# Tuning an antibody against a Caudoviricetes membrane-bound protein

Our starting design was an antibody Fv that sat mostly on the loops of its target, a membrane-bound protein from Caudoviricetes.

Starting design: VH: EVQLLESGGGLVQPGGSLRLSCAASGFTVEDFMMSWVRQAPGKGLEWVSTIPGFGDRTYDAESVKGRFTISRDNSKNTLYLQMNSLRAEDTAVYYCAKRADDDDDDDEEDFQEPWGQGTLVTVSS VL: QSALTQPRSVSGSPGQSVTISCTGTRSNVIGNYENSWYQQHPGKAPKVIIYDVSKRQSGVPDRFSGSKSGNTASLTISGLQAEDEADYYCSALGIKRLLFGGGTKVTVL

Target: MRITVEVRNGGVTESGLSLVDRDGNRYHWITRRYSSPLFYLLDNEWLKVRLTVLEDGWGIKFARNVRVVK

Numbering runs sequentially along each chain; H: and L: mark the antibody's heavy and light chains, and unprefixed residues belong to the target.

On one side, H:Met33, H:Pro52 and H:Tyr59 gathered around Tyr40, while H:Phe54 covered a hydrophobic patch around Pro37. On the other, an aspartate-rich CDR-H3 and acidic light-chain residues faced the basic Arg32, Arg33 and Arg67.

Each mutant was built on and compared with the best design so far, the incumbent. All structures, and all verdicts on binding, were computed rather than measured.

## 1. H:V29F + L:I95P

H:V29F + L:I95P was predicted to bind far more weakly. L:Ile95 had rested against Val12, Tyr34 and Phe39, whereas H:Val29 had no lasting target contact. The mutant could not be placed reliably, so we cannot blame either mutation alone.

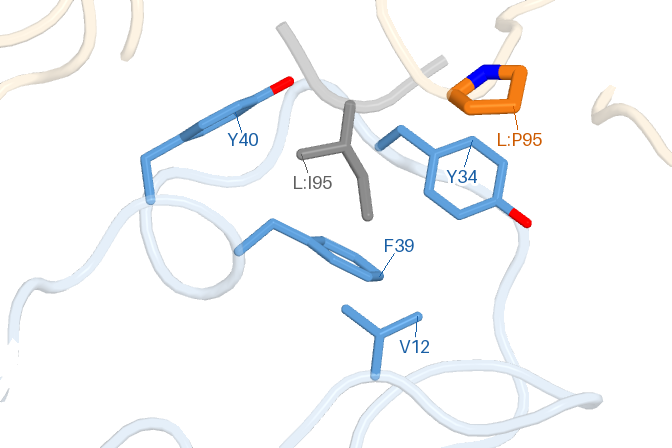
L:I95P beside Val12, Tyr34, Phe39 and Tyr40, with the old side chain gray, the new one orange and target residues blue. These views use one predicted model apiece and draw its polar contacts as dashes; some don't hold up in repeat predictions, and the text doesn't count them.

## 2. H:D101L + L:D52K

With H:D101L + L:D52K, the modelled interface deteriorated sharply. H:Asp101 had only grazed Arg33 and Ser35, but L:Asp52 had formed a salt bridge with Arg32. No dependable structure emerged, though a lysine facing that arginine would plausibly turn attraction into repulsion.

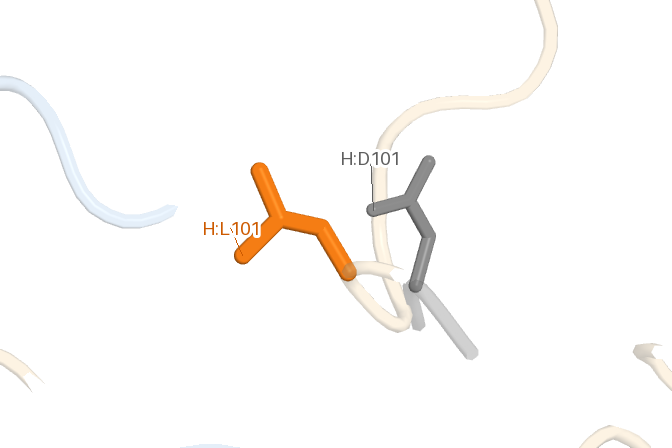
H:D101L, with no target residue near enough to draw.

## 3. H:R57K + L:K55V + L:K96Y

H:R57K + L:K55V + L:K96Y was expected to reduce affinity greatly. H:Arg57 had hydrogen-bonded to the Tyr40 backbone, leaned on Leu42 and paired with Glu45, a combination lysine may struggle to reproduce. L:Lys96 had merely brushed Tyr40. Removing the charge of L:Lys55 near Arg33 sounds helpful, but any benefit was hidden in a mutant whose placement was uncertain.

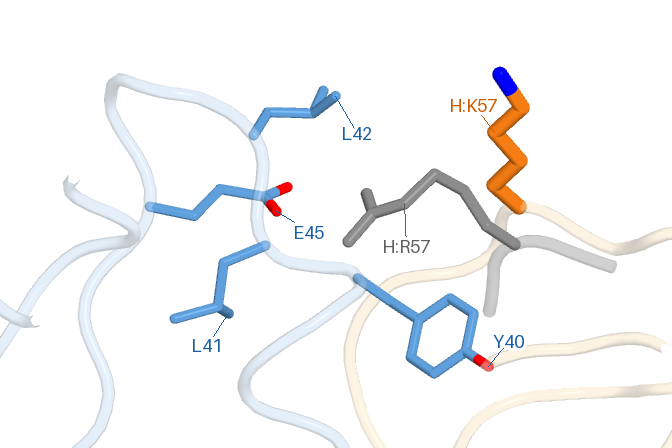
H:R57K laid onto the earlier pose, near Tyr40, Leu42 and Glu45.

## 4. H:P52V + H:G53A + L:E34P

H:P52V + H:G53A + L:E34P was predicted to impair binding. H:Pro52 had lain against Tyr40, H:Gly53 had skimmed Pro37, and L:Glu34 had paired with Arg33. Losing that charge may have mattered, and changing prolines and glycines can reshape loops, but there was no trustworthy pose to check.

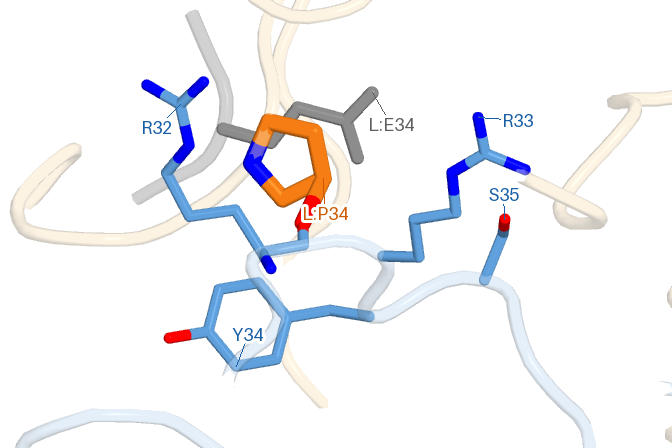
L:E34P with Arg32, Arg33, Tyr34 and Ser35.

## 5. H:P52M + H:R57F + L:K96I

Much weaker binding was predicted for H:P52M + H:R57F + L:K96I. All the original residues had touched Tyr40, L:Lys96 only lightly. The new contacts were unresolved, but phenylalanine can supply neither arginine's side-chain hydrogen bond nor its salt bridge to Glu45.

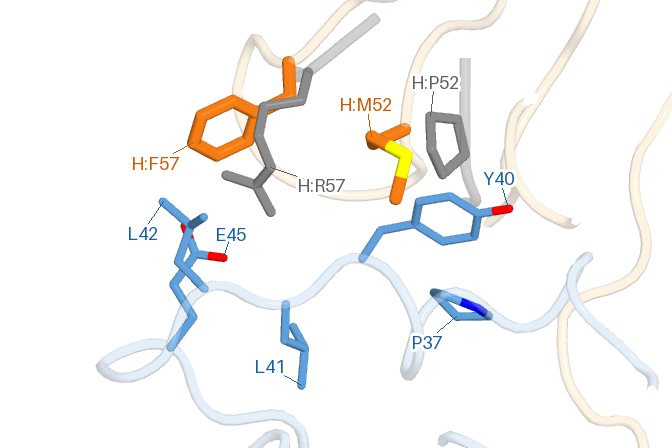
H:R57F + H:P52M laid onto the earlier pose, near Pro37, Tyr40, Leu42 and Glu45.

## 6. H:F54Y + H:D103Y

H:F54Y + H:D103Y was predicted to bind far more tightly, and became the incumbent. H:Tyr54 kept the packing against Pro37, Leu47 and Val68, though not Lys70. H:Tyr103 stayed against Arg33 but gave up aspartate's hydrogen bond to Thr31, and the salt bridge from L:Glu34 to Arg33 also disappeared.

Those losses hardly explain a gain. Perhaps an aromatic ring offered Arg33 a broader surface, but neither mutation was tried alone.

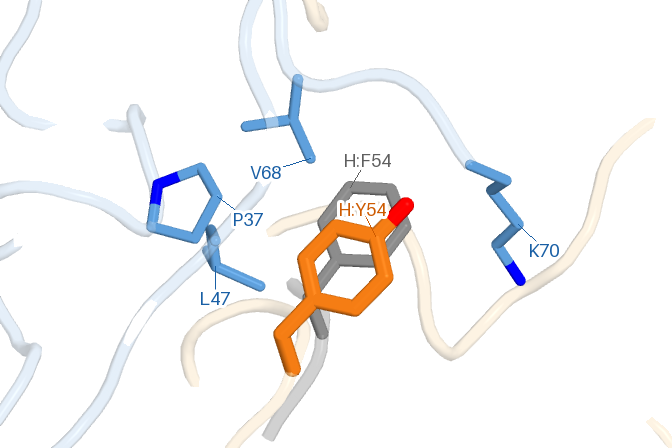
H:F54Y with Pro37, Leu47, Val68 and Lys70.

## 7. H:D31E + H:Y59G

The modelled interface deteriorated badly with H:D31E + H:Y59G. H:Asp31 had paired with Lys70 and H:Tyr59 had pressed on Tyr40; neither replacement held a contact. The antibody shifted, and L:Ile95 lost Val12 and Phe39. Notice that keeping the negative charge did not preserve the salt bridge, while glycine probably left Tyr40 less supported.

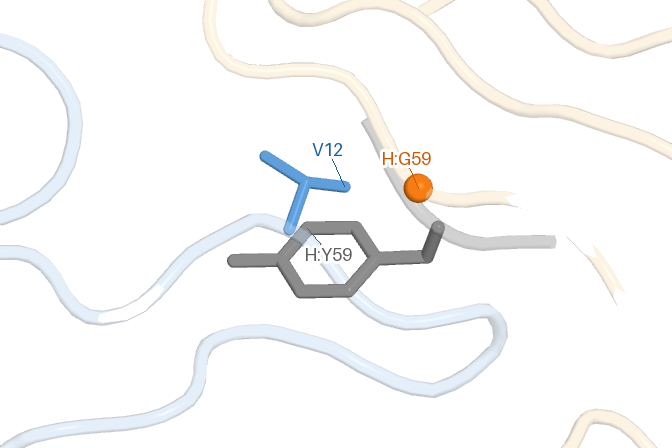
H:Y59G near Val12, with the old binder laid onto the new pose.

## 8. H:Y54F + L:Y33F

H:Y54F + L:Y33F was predicted to impair binding severely. Only two hydroxyls were removed, yet the antibody sat differently. H:Phe54 left the Pro37 patch for Val12, Tyr34, Phe39 and Tyr40, and L:Phe33 met Glu14, where the tyrosine had brushed Arg32 and Tyr34. Either hydroxyl may have helped favor the earlier orientation.

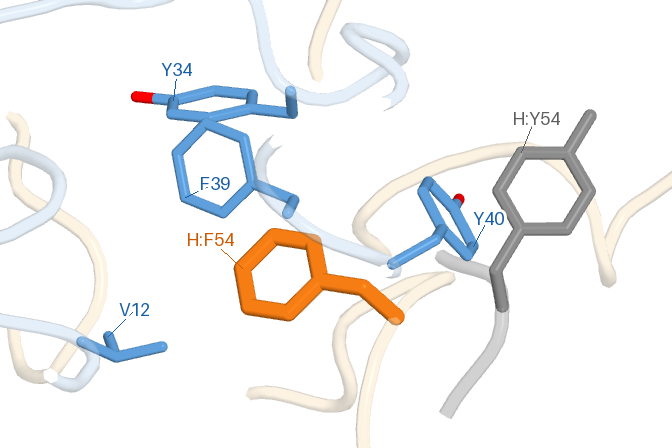
H:Y54F near Val12, Tyr34, Phe39 and Tyr40, with the old binder laid onto the new pose.

## 9. L:Y33D + L:D52E

A large reduction in affinity was expected from L:Y33D + L:D52E. Both placed acids near Arg32, yet no convincing pose resulted. The longer glutamate may have spoiled the salt bridge of L:Asp52, or the ring of L:Tyr33 may have mattered more than its faint contacts suggested.

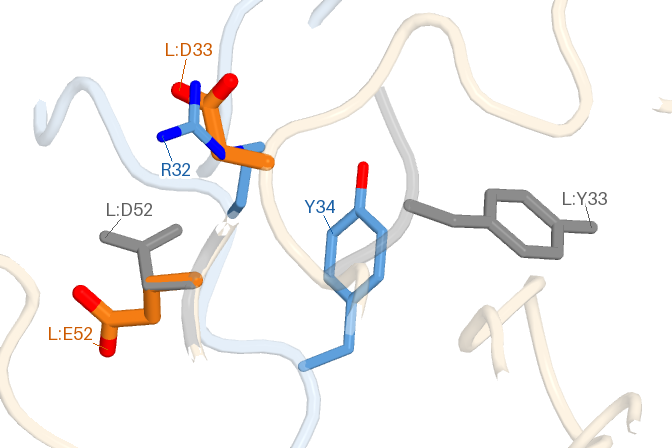
L:Y33D + L:D52E laid onto the earlier pose, beside Arg32 and Tyr34.

## 10. H:E30L + L:Y33W + L:I95T

H:E30L + L:Y33W + L:I95T was predicted to bind more weakly. H:Leu30, like the glutamate, held no contact, and L:Trp33 still only grazed Arg32 and Tyr34. L:Thr95 kept Tyr34, Phe39 and a backbone hydrogen bond to Tyr40, but lost isoleucine's packing against Val12 and Tyr40. A polar side chain may suit that greasy surface less well.

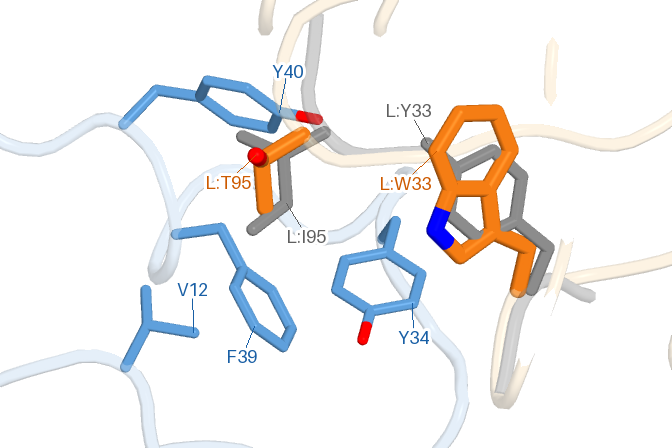
L:I95T + L:Y33W with Val12, Tyr34, Phe39 and Tyr40.

## 11. H:R99K + H:Y103L + L:L93W

H:R99K + H:Y103L + L:L93W was expected to reduce affinity steeply. H:Arg99 had rested on Ser35, H:Tyr103 on Arg33, and L:Leu93 on Tyr34 and Ser35. Without a reliable structure, we can only suspect that Arg33 missed the ring or that tryptophan was too bulky.

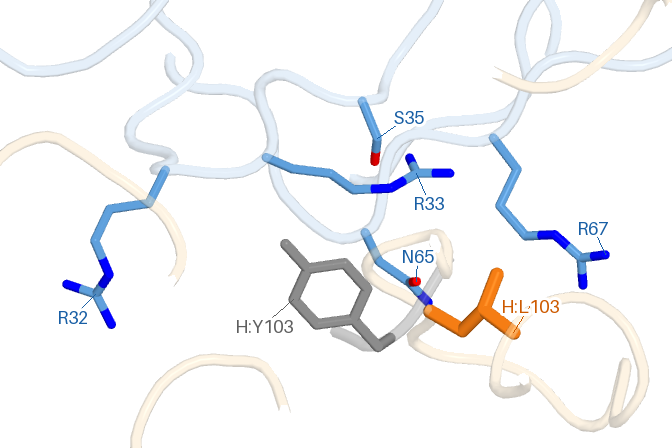
H:Y103L laid onto the earlier pose, near Arg33, Ser35, Asn65 and Arg67.

## 12. H:Y54F + H:D102Y + H:D104N

Under H:Y54F + H:D102Y + H:D104N, the modelled interface deteriorated greatly. H:Phe54 held Pro37 and Leu47 but lost Val68. H:Tyr102 lay against Ser35, whereas the aspartate had met Arg67, and H:Asn104 gave up Asn65 for glancing contact with Val66 and Arg67. Removing two negative charges beside a basic surface plausibly contributed.

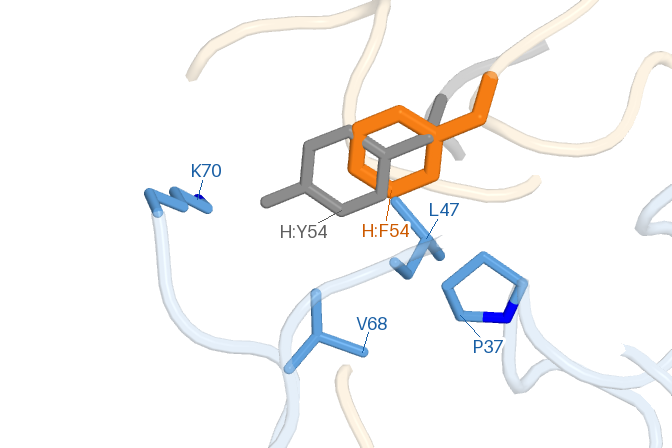
H:Y54F with Pro37, Leu47, Val68 and Lys70.

## 13. L:L93E + L:I95P

For L:L93E + L:I95P, the prediction was far weaker binding. L:Leu93 had covered Tyr34 and Ser35, and L:Ile95 the adjoining surface of Val12, Tyr34, Phe39 and Tyr40. The mutant found no clear placement; burying glutamate's charge where leucine had been is one possible cause.

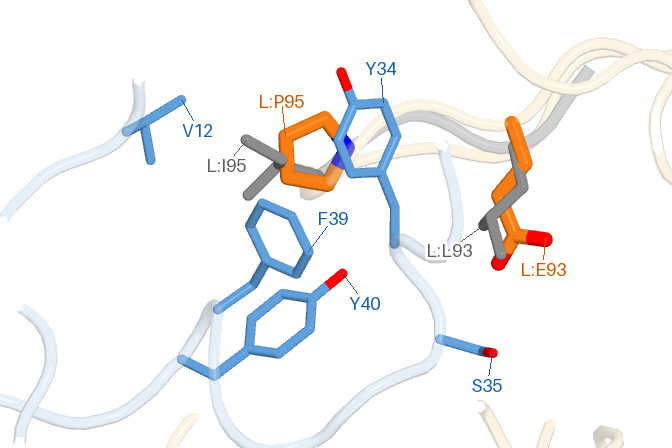
L:I95P + L:L93E laid onto the earlier pose, near Tyr34, Ser35, Phe39 and Tyr40.

## 14. H:Y54G + L:Y33S

H:Y54G + L:Y33S was predicted to impair binding heavily. It stripped away the ring covering Pro37, Leu47 and Val68, along with the one bordering Arg32 and Tyr34. The resulting pose was uncertain, but glycine has no side chain to fill a hydrophobic patch.

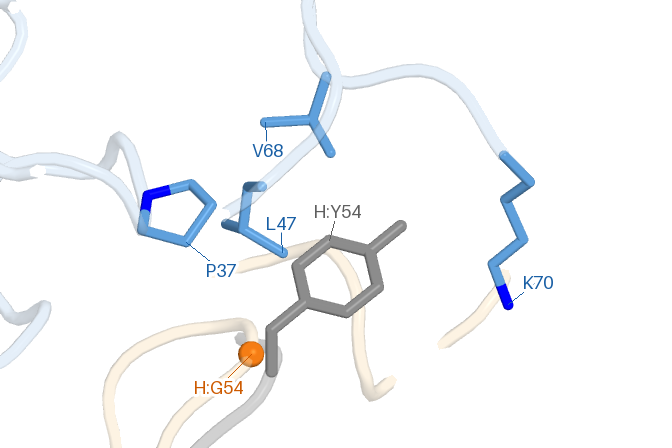
H:Y54G laid onto the earlier pose, near Pro37, Leu47, Val68 and Lys70.

## 15. H:R99K + H:Y103H

Affinity was expected to fall sharply with H:R99K + H:Y103H. Arginine's packing against Ser35 faded to a light touch from H:Lys99, and H:His103 only skimmed Arg33, Val66 and Arg67. A new salt bridge from H:Glu30 to Lys70 apparently could not compensate for the looser CDR-H3.

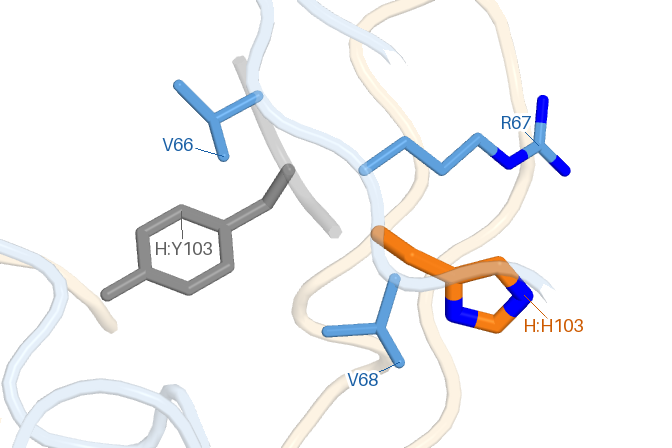
H:Y103H near Val66, Arg67 and Val68, with the old binder laid onto the new pose.

## 16. H:G55I + L:N35V + L:I95P

H:G55I + L:N35V + L:I95P was expected to enhance affinity, and became the incumbent. Where glycine had held no contact, H:Ile55 reached Pro37, Tyr40 and Leu41. L:Val35, like the asparagine, stayed off the target. L:Pro95 kept Tyr34 and the backbone hydrogen bond to Tyr40, but shed isoleucine's other packing. Elsewhere, H:Asp101 settled against Arg33 and Ser35, and L:Asn32 against Ser15.

The added hydrophobic contact from H:Ile55 is a tempting explanation, though it was never isolated. Recall that L:I95P also appeared in two unsuccessful mutants: a combination's outcome need not describe each member.

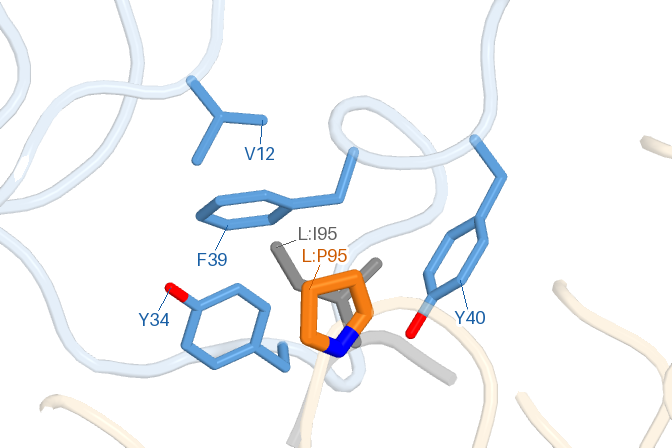
L:I95P with Val12, Tyr34, Phe39 and Tyr40.

## The resulting design and its lessons

The overall best carried H:F54Y + H:G55I + H:D103Y + L:N35V + L:I95P. Its interface was modelled with confidence, and it was predicted to bind far more tightly than the start.

Final design: VH: EVQLLESGGGLVQPGGSLRLSCAASGFTVEDFMMSWVRQAPGKGLEWVSTIPGYIDRTYDAESVKGRFTISRDNSKNTLYLQMNSLRAEDTAVYYCAKRADDYDDDDEEDFQEPWGQGTLVTVSS VL: QSALTQPRSVSGSPGQSVTISCTGTRSNVIGNYEVSWYQQHPGKAPKVIIYDVSKRQSGVPDRFSGSKSGNTASLTISGLQAEDEADYYCSALGPKRLLFGGGTKVTVL

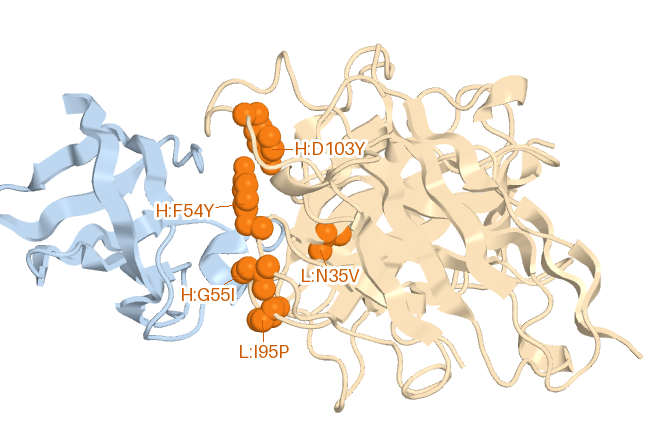
The final complex, with the target pale blue, the binder pale orange and side chains that differ from the start as orange spheres.

So what did this target want? The predictions favored broad hydrophobic coverage from CDR-H2: tyrosine at H:54 over Pro37, Leu47 and Val68, and isoleucine at H:55 extending to Tyr40 and Leu41. H:Met33, H:Pro52 and H:Tyr59 surrounded Tyr40, with H:Arg57 bonding to its backbone and pairing with Glu45. Against Tyr34, they favored the nonpolar L:Leu93 and either isoleucine or, in the right company, proline at L:95.

Along the basic surface, they favored H:Tyr103 against Arg33 amid well-placed acids. In the final model, L:Asp52 paired with Arg32, H:Asp31 with Lys70, H:Asp104 with Arg67, H:Asp105 with Arg33 and Arg64, and H:Asp106 with Arg64.

Because mutations always came together, the cautions remain inferences. The predictions disfavored mutants that removed the contacting tyrosines, neutralized or reversed acids facing the target's arginines, or put charge or bulk at L:93. Even mild swaps, arginine to lysine at H:57 or H:99 and aspartate to glutamate at H:31 or L:52, appeared only in losing mutants, suggesting that a binder here needs to match shape and reach as well as charge.